Scientist: The target is a DUF3301 domain-containing protein from Alteromonadaceae: MLWGTLWLLLAFAVIAHFWTLRGISERAFTLANQYCDKHNLQFISLARIKTRPAWSRGKLTWYNEYAFEFSGNGEDASIGHLILIGHQLKDIAMPAYRI

The starting antibody Fv, numbered sequentially along each chain, is: VH: EVQLVQSGAEVKKPGASVKVSCKASGYTFTDYDMYWVRQAPGQGLEWIGEITPENGETNFNEKFKSRATLTVDTSTSTAYLELSSLRSEDTAVYYCARLTGDSYWGQGTLVTVSS VL: DIQMTQSPSSLSASVGDRVTITCKASQNVYKLLAWFQQKPGKAPKGLIRSNNTLESGVPSRFSGSGSGTDFTLTISSLQPEDFATYYCQQYYDDLYTFGQGTKVEIK

This is the structural model for those sequences.
């Protein structure tokens, strides 16, 4: 009885965790894609490279850093980064790249 | 090209309110927070608050929380700072700024509070 | 609140000198620190963000280093147009704070 309840609570916590990260990753994808479009670049992929708890605006949330892959010429790929705290865009940058 | 163009200088009496506008162009207005910063004559930079245009959420320096209001009009890509109950120490240049990614600052709006 | 302390508060230097300005945060801000330049009567201008990423159009003589709580802005060879006041700013937490500024003056 008690052990089953504990396992259900753990399963729910895991599901809630992934649900939250999925929403943040969807925003990161949108922002990276729009940023590439503005610079006439081809967005290729997005990967989450760091996740940490953070305290922001009076609530517990997540610091997430993403790497996004893009191409200026369709042949070479370059790596940019973006940082979200919750859904707030804190940073987005690209290195130099070849066209 | 990103531009932030602010409204003109204002002269106010103590106890009045002022509303400074900041029109953004050259980027997707709802993707980036708008920051408000002021600088009293001969002083450093002081953060007032920020607004997230996507959802209208605001965050303030506690010093200004009771007197400051931040709003946006997404249809015109314009942000507004309203500061009420003005005092002589509120005399400063007020800036709007986008500080995420490459940074962009408005030209500043001088607000002078004198009796 | 995260307090940002710059040192020195002012300095005098000659054209060609290597100039170093430091900024210390009262708590970890990871890499979310920016440097701004301001000349009298002008709006601030962004130099560096994410502790060491130069903003577009900023000369390569400017560089940033550090992480966590201790950060440094370096001007490798000071030019006449670099005489200004420099500010650091943390943007990690929701109470964004600026350093008090460092005035760089001609010797």
């Amino acid at each position: 009885m008690l052990w089953g309840t504990l396992w259900l609570l753990l399963a729910f916590a895991v599901i809630a965790h992934f649900w939250t990260l999925r929403g943040i990753s969807e925003r990161a994808f949108t922002l990276a894609n729009q940023y590439c479009d503005k610079h006439n670049l081809q967005f290729i992929s997005l990967a989450r490279i760091k996740t940490r708890p953070a305290w922001s605006r009076g609530k517990l949330t997540w610091y997430n850093e993403y790497a996004f892959e893009f191409s200026g010429n369709g042949e070479d790929a370059s790596i940019g980064h973006l940082i979200l705290i919750g859904h707030q865009l804190k940073d987005i940058a690209m290195p130099a790249y070849r066209i | 090209e990103v531009q932030l163009v602010q409204s003109g200088a204002e002269v106010k009496k103590p106890g009045a309110s002022v509303k400074v506008s900041c029109k953004a162009s050259g980027y997707t207005f709802t993707d980036y927070d708008m920051y408000w910063v002021r600088q009293a004559p001969g002083q450093g930079l002081e953060w007032i608050g920020e607004i997230t245009p996507e959802n209208g959420e605001t965050n303030f320096n506690e010093k200004f929380k009771s007197r400051a209001t931040l709003t946006v009009d997404t249809s015109t890509s314009t942000a507004y700072l309203e500061l009420s109950s003005l005092r002589s120490e509120d005399t400063a240049v007020y800036y709007c700024a986008r500080l995420t990614g490459d940074s962009y600052w408005g030209q500043g709006t001088l607000v002078t509070v004198s009796s | 609140d995260i307090q940002m302390t710059q040192s020195p508060s002012s300095l005098s230097a000659s054209v060609g000198d290597r100039v170093t300005i430091t900024c210390k945060a009262s708590q970890n801000v990871y890499k979310l620190l920016a440097w701004f330049q301001q000349k009298p009567g002008k709006a601030p201008k962004g130099l560096i963000r994410s502790n060491n990423t130069l903003e577009s159009g900023v000369p390569s003589r400017f560089s940033g280093s550090g992480s966590g709580t201790d950060f440094t802005l370096t001007i490798s060879s000071l030019q006449p147009e670099d005489f200004a006041t420099y500010y650091c700013q943390q943007y990690y937490d929701d109470l964004y704070t600026f350093g008090q500024g460092t005035k760089v003056e001609i010797k």

Colleague: The structures and binding effects here, however plausible, are computed rather than measured.

Scientist: The first trial combines VH D31V with VL L32T, S50E and Y96E. What do the original residues touch?

Colleague: In that order, the target's Leu31; Ile83 and Lys90; Asp91; and Gln88 and Lys90. (Residues I name without VH or VL are the target's.) The variant comes out behind in the prediction, with no reliable placement. VL Glu50 may repel Asp91, though no replacement is isolated.

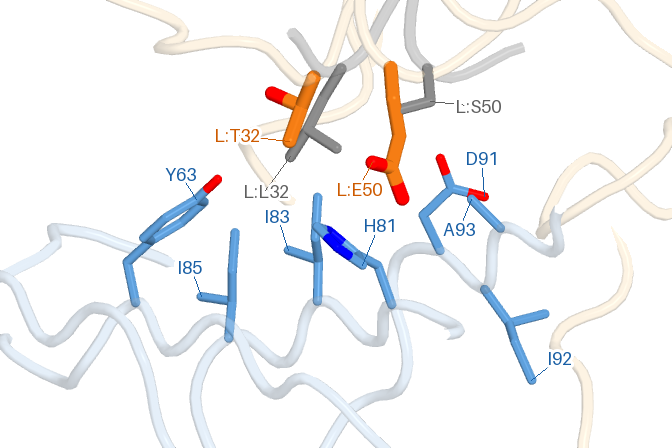
VL S50E and L32T near Ile83 and Asp91, with old side chains gray, new ones orange and target residues blue. These views use one predicted model apiece and draw its polar contacts as dashes; the text follows the consensus of the predictions, so the two can differ.

Scientist: What about VH D33T, E54Y and T100V with VL K31V?

Colleague: VH Asp33, VH Glu54 and VL Lys31 form salt bridges with Arg57, Arg27 and Glu65, while VH Thr100 rests against Leu89, Lys90 and Asp91. The modelled interaction gets weaker, and its geometry is uncertain. Removing three charge pairs together is a plausible cause.

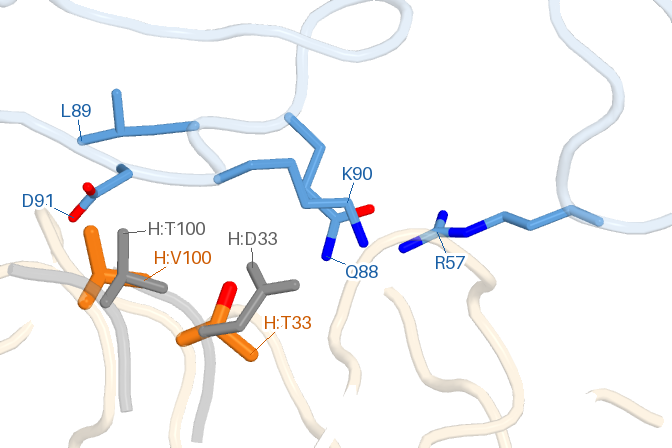
VH T100V and D33T near Arg57, Gln88 and Leu89.

Scientist: And VH D31L and G101T with VL R49D and D94A?

Colleague: VH Asp31 meets Leu31 and VH Gly101 grazes Ile92. VL Arg49 and VL Asp94 hydrogen-bond to the backbones of Ile92 and Arg57. This set is predicted to weaken binding greatly. No dependable pose emerges, perhaps because both backbone anchors are replaced.

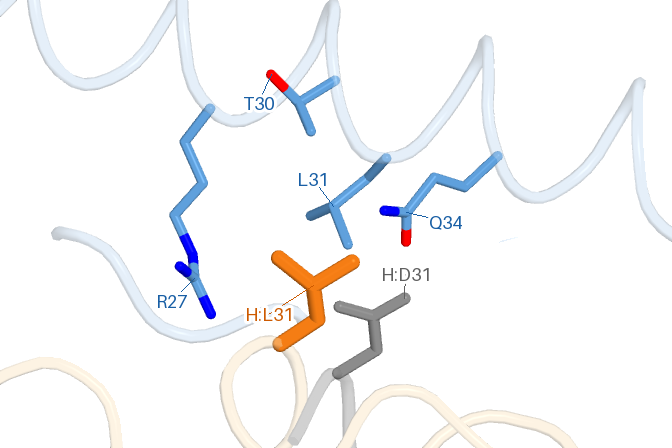
VH D31L beside Arg27, Leu31 and Gln34.

Scientist: What does VL D93E do alone?

Colleague: VL Asp93 only brushes Lys90. Predicted binding is essentially unchanged, so the start remains the running best. Glutamate keeps the charge and merely skims Trp55 and Lys90, which probably adds little.

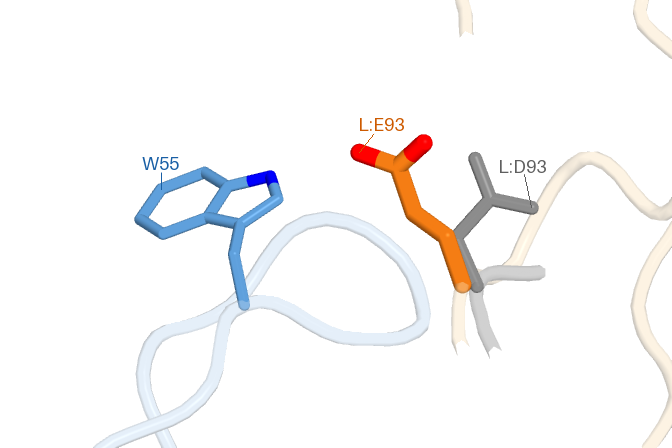
VL D93E near Trp55.

Scientist: How about VH T52F, E54G and T100F with VL K31T?

Colleague: VH Thr52 hydrogen-bonds to Arg57, VH Thr100 lies along Leu89 to Asp91, and the other two pair with Arg27 and Glu65. The prediction comes out about level, and nothing is kept. In a shifted pose, VH Phe100 also reaches Ile92, and backbone bonds to Pro53 and Trp55 appear. These may offset the lost polar contacts with Arg27, Arg57 and Glu65.

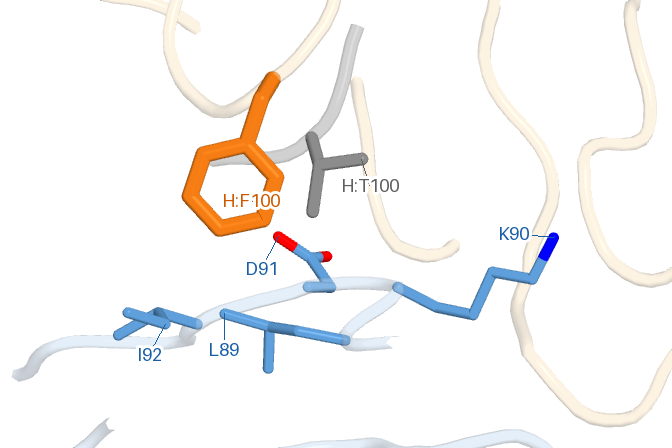
VH T100F beside Leu89, Lys90, Asp91 and Ile92.

Scientist: And VL L32F alone?

Colleague: VL Leu32 sits against Ile83 and Lys90. The modelled interaction gets stronger, making this the running best. Phenylalanine packs against just Ile83, so added contacts don't explain it. Its broad ring may cover that hydrophobic strand residue better.

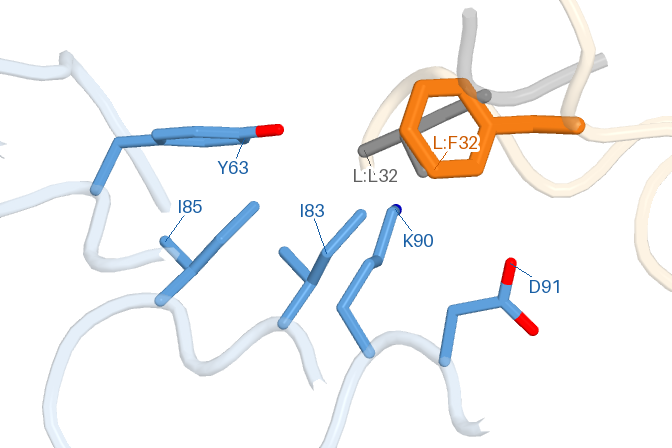
VL L32F near Tyr63, Ile83 and Lys90.

Scientist: What follows from VH T52L and G101S?

Colleague: The threonine bonds to Arg57, and the glycine hardly reaches Ile92. The pair is predicted to stabilize the complex and is carried forward. VH Leu52 leans on His87, VH Ser101 grazes Tyr35 and Ile92, and VH Tyr32 gains a bond to Gln34. Together these may outweigh a lost Arg27 salt bridge and Gln88 bond.

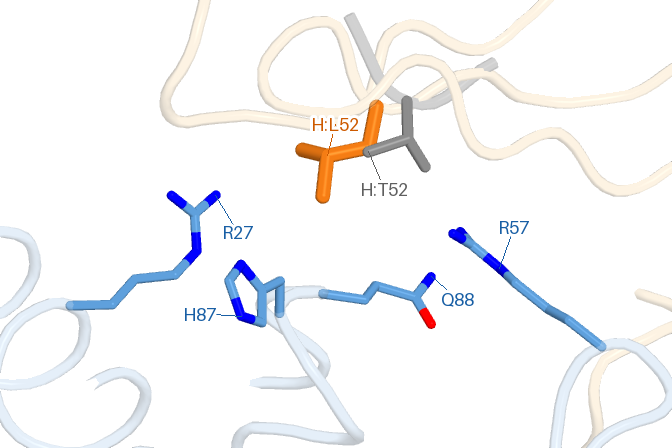
VH T52L among Arg27, Arg57, His87 and Gln88.

Scientist: Then VH L52S and T100V with VL E55Q and D93E?

Colleague: VH Leu52 touches His87, VH Thr100 touches Leu89, and VL Asp93's backbone bonds to Lys90. VL Glu55 has no steady partner. This variant comes out ahead in the prediction, and all four stay. VH Ser52 bonds to Arg57, VH Val100 covers Leu89 and Lys90, and the two VL positions behave as before. Valine may suit the nonpolar parts of those side chains, but the credit cannot be divided.

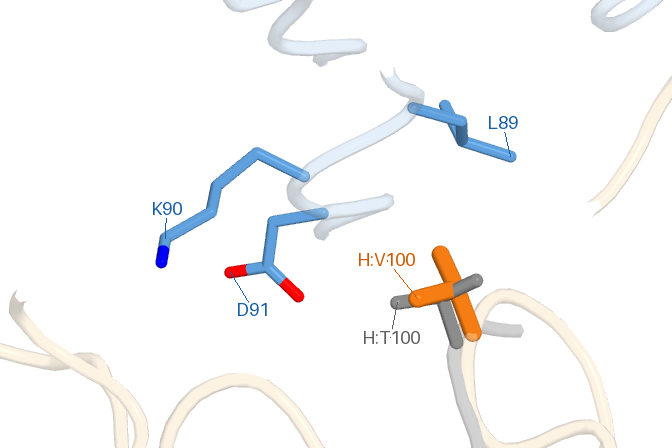
VH T100V beside Leu89, Lys90 and Asp91.

Scientist: What about VH V100Y by itself?

Colleague: Replacing that valine against Leu89 and Lys90 is predicted to destabilize the complex severely, so it is not kept. VH Tyr100 trades the packing for a backbone-to-backbone bond with Ile92, and VL Arg49 swaps its Asp91 salt bridge for a bond to Tyr35. The bulkier ring may fit these particular surroundings poorly, though the contacts don't settle why.

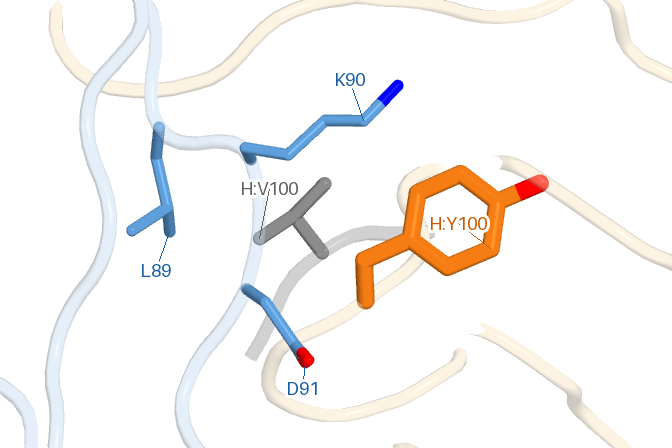
VH V100Y near Leu89, Lys90 and Asp91.

Scientist: And VH S52D and S101G with VL T53R and Y91D?

Colleague: VH Ser52 bonds to Arg57, and VH Ser101 skims Tyr35 and Ile92. VL Thr53 holds Met94, while VL Tyr91 engages Lys90 and Asp91. By the model, this variant is far less likely to bind. The pose moves, VH Asp52 loses Arg57, and VL Arg53 rests on Ala93. VL Asp91 keeps only the backbone bond to Lys90, and may repel the target's Asp91.

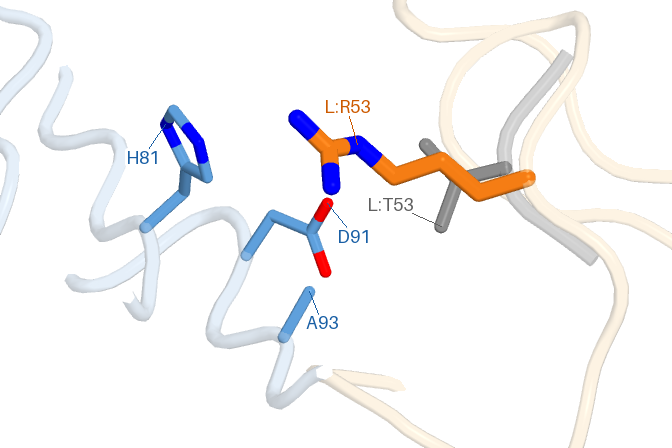
VL T53R near His81, Asp91 and Ala93, with the old binder overlaid on the new pose.

Scientist: What if VH S52T and VL F32L restore two starting residues?

Colleague: The serine bonds to Arg57, and the phenylalanine contacts Ile83 and Asp91. The modelled interaction gets much weaker. VL Leu32 meets Tyr63, Ile83 and Lys90 in a shifted pose, VH Thr52 lacks a steady partner, and VH Asp31 loses Arg27 and Gln34. That fits the earlier preference for the ring, although either replacement could contribute.

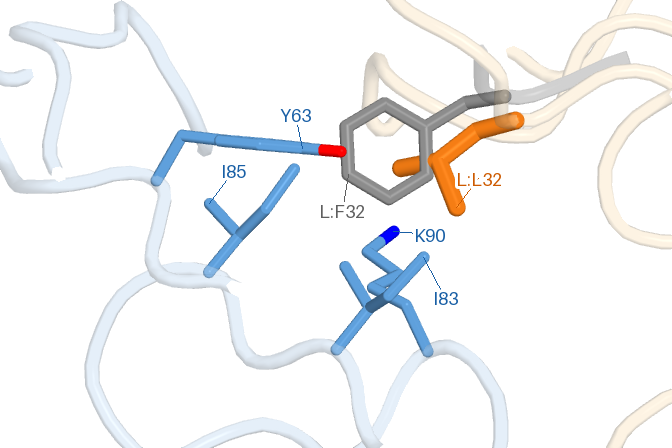
VL F32L near Tyr63, Ile83 and Lys90, with the old binder overlaid on the new pose.

Scientist: How do VL T53S and Y91L fare?

Colleague: The threonine and tyrosine each combine packing with a hydrogen bond, at Met94 and Asp91 respectively. The pair falls far behind in the prediction. VL Ser53 disengages, and VL Leu91 retains only the backbone bond to Lys90. Neither adds charge, so lost fit along this stretch seems the likelier cause.

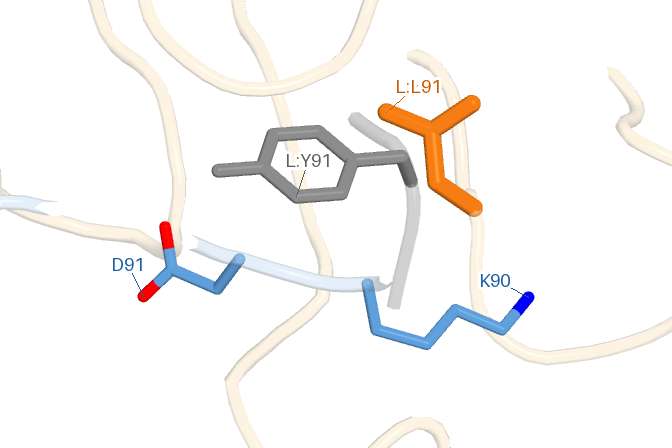
VL Y91L beside Lys90 and Asp91.

Scientist: What about VH S52L and V100Y with VL L33F and Y92N?

Colleague: VH Ser52 holds Arg57, and VH Val100 covers Leu89 and Lys90. VL Tyr92 brushes Lys90, while VL Leu33 has no lasting contact. The combination is predicted to strengthen binding and becomes the running best. VH Leu52 regains His87, VH Tyr100 bonds backbone-to-backbone with Ile92, and VH Ser101 settles against Ile92. The VL replacements add no contacts. Since V100Y alone was harmful, its companions may help accommodate the ring.

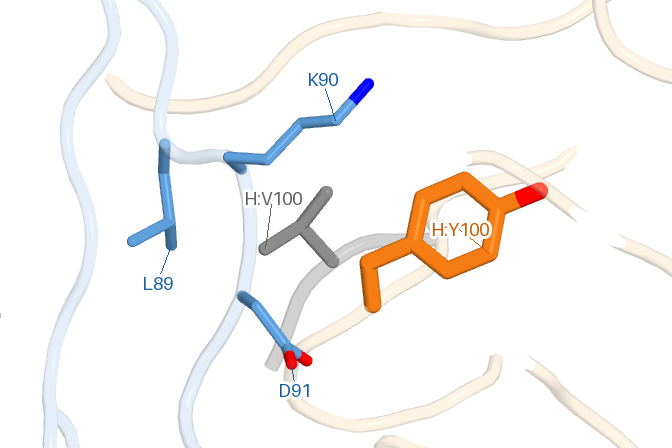
VH V100Y beside Leu89, Lys90 and Asp91.

Scientist: And VH E57D and S101L with VL T53D and Y91D?

Colleague: VH Glu57 pairs with Arg57 and Lys59, and VH Ser101 touches Ile92. The VL residues hold Met94, Lys90 and Asp91. The modelled interaction weakens sharply, leaving no trustworthy pose. Leucine may crowd the interface, and the new VL acids may repel Asp91.

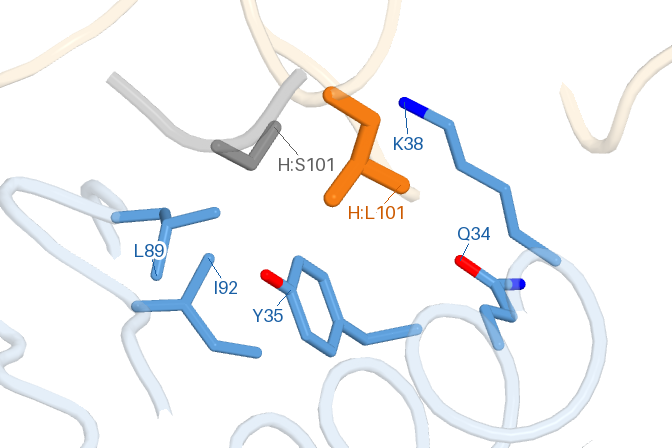
VH S101L near Tyr35, Leu89 and Ile92.

Scientist: What happens with VH D31S, L52H and T58Q plus VL R49F?

Colleague: VH Asp31 engages Arg27, Leu31 and Gln34, VH Leu52 meets His87, and VH Thr58 grazes Arg57. VL Arg49 bonds to Tyr35 and Ile92's backbone. This set is predicted to destabilize the complex greatly. VH Ser31 keeps the hydrogen bonds but loses the Arg27 salt bridge, and VL Phe49 merely rests on Ile92. The other two keep their contacts, which points toward those polar losses.

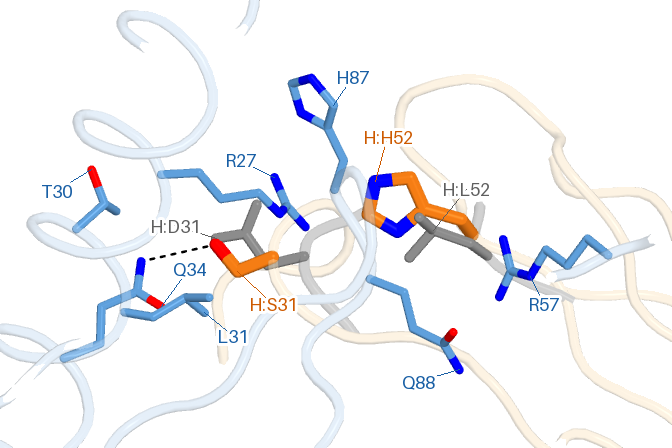
VH D31S and L52H near Arg27, Gln34 and His87.

Scientist: Then VH Y32A, D102Y and Y104Q with VL Y91H?

Colleague: VH Tyr32 spans Leu31 and Leu89 and bonds to Gln34. VH Asp102 bonds to His39, VH Tyr104 skims Lys38, and VL Tyr91 holds Lys90 and Asp91. Binding is much less likely, by the model, and the placement is unreliable. Alanine may leave a gap between the target's helix and strand.

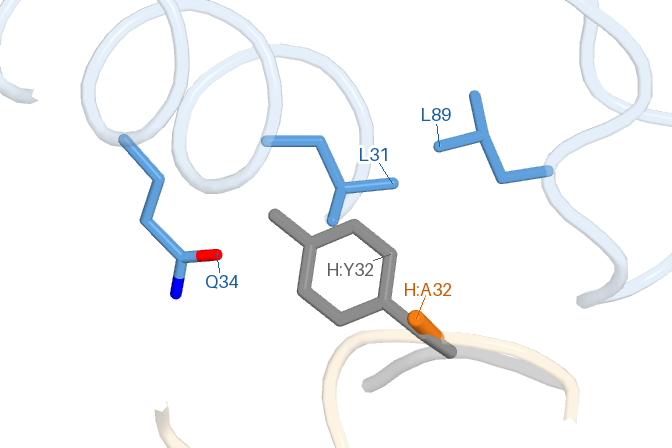
VH Y32A near Leu31, Gln34 and Leu89, with the variant overlaid on the earlier pose.

Scientist: How about VH E50Y with VL F32N, T53W and D94E?

Colleague: VH Glu50 pairs with Arg57, and VL Phe32 covers Ile83, Lys90 and Asp91. VL Thr53 holds Met94, and VL Asp94 bonds to Ser56 and Arg57. The variant lands far behind in the prediction, without a credible pose. Giving up both a salt bridge and aromatic packing could explain it.

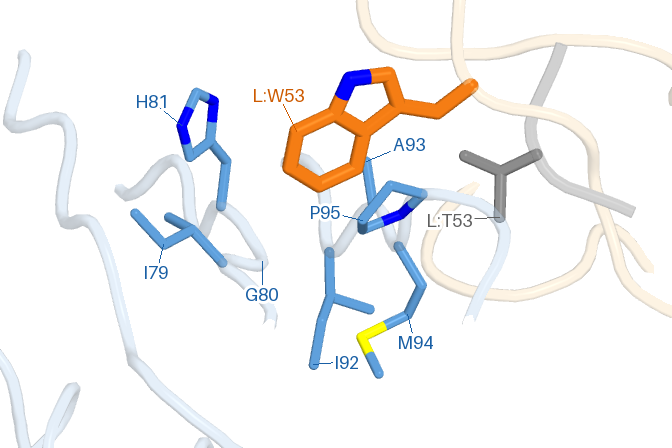
VL T53W near His81, Ala93 and Met94.

Scientist: And VH D33G and S101G with VL K31N and N92Y?

Colleague: VH Asp33 and VL Lys31 pair with Arg57 and Glu65, VH Ser101 meets Ile92, and VL Asn92 brushes Lys90. These replacements are predicted to weaken binding severely. VL Tyr92's backbone bonds to Lys90, but the others make only glancing contacts. The missing salt bridges and Ile92 packing probably cost more than is gained.

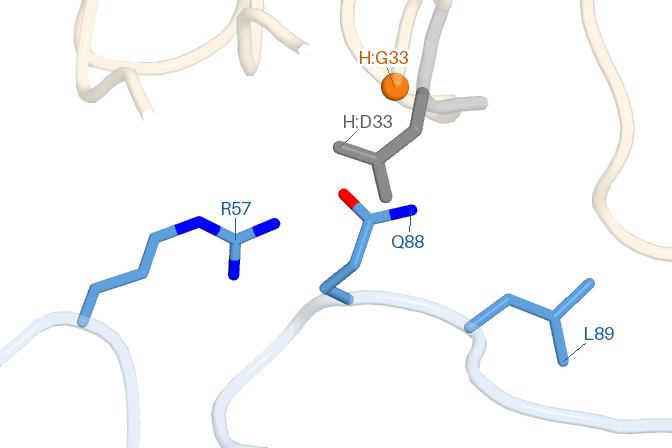
VH D33G near Arg57, Gln88 and Leu89.

Scientist: Which design is best overall?

Colleague: The one carrying VH T52L, T100Y and G101S with VL L32F, L33F, E55Q, Y92N and D93E. It comes out far ahead of the start in the prediction, with a confidently modelled interface: VH: EVQLVQSGAEVKKPGASVKVSCKASGYTFTDYDMYWVRQAPGQGLEWIGEILPENGETNFNEKFKSRATLTVDTSTSTAYLELSSLRSEDTAVYYCARLYSDSYWGQGTLVTVSS VL: DIQMTQSPSSLSASVGDRVTITCKASQNVYKFFAWFQQKPGKAPKGLIRSNNTLQSGVPSRFSGSGSGTDFTLTISSLQPEDFATYYCQQYNEDLYTFGQGTKVEIK

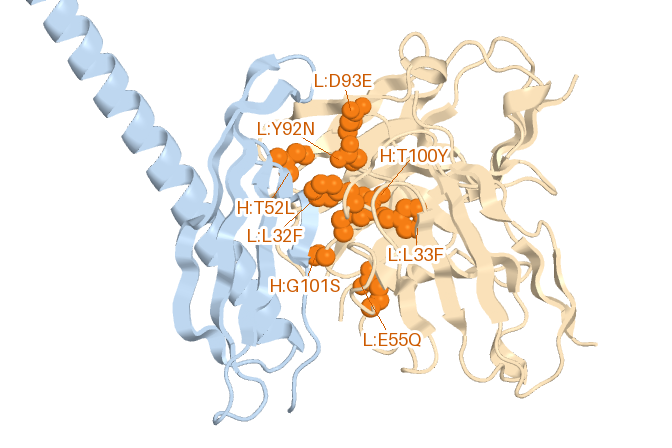
The final complex, with the target pale blue, the binder pale orange and side chains that differ from the start as orange spheres.

Scientist: So what does this target want from a binder?

Colleague: The predictions favor complementary charges: acids at VH 33, 50 and 57 around Arg57, VH Asp31 against Arg27, and VL Lys31 opposite Glu65. They favor aromatic rings at VL 32 over Ile83, VL 91 against Asp91, and VH 32 between Leu31 and Leu89. VL Arg49, VL Thr53 and VL Asp94 supply hydrogen bonds to exposed target backbone, while VH Leu52 and the small VH Ser101 pack against His87 and Ile92.

Only VL L32F shows a predicted gain in isolation, so the rest is inferred from contacts and combinations. The best side chains at VH 52 and 100 appear to depend on the accompanying replacements. The predictions disfavor shrinking the contacting rings at VH 32, VL 32 and VL 91, placing new acids beside Asp91, and stripping polar anchors without compensating contacts.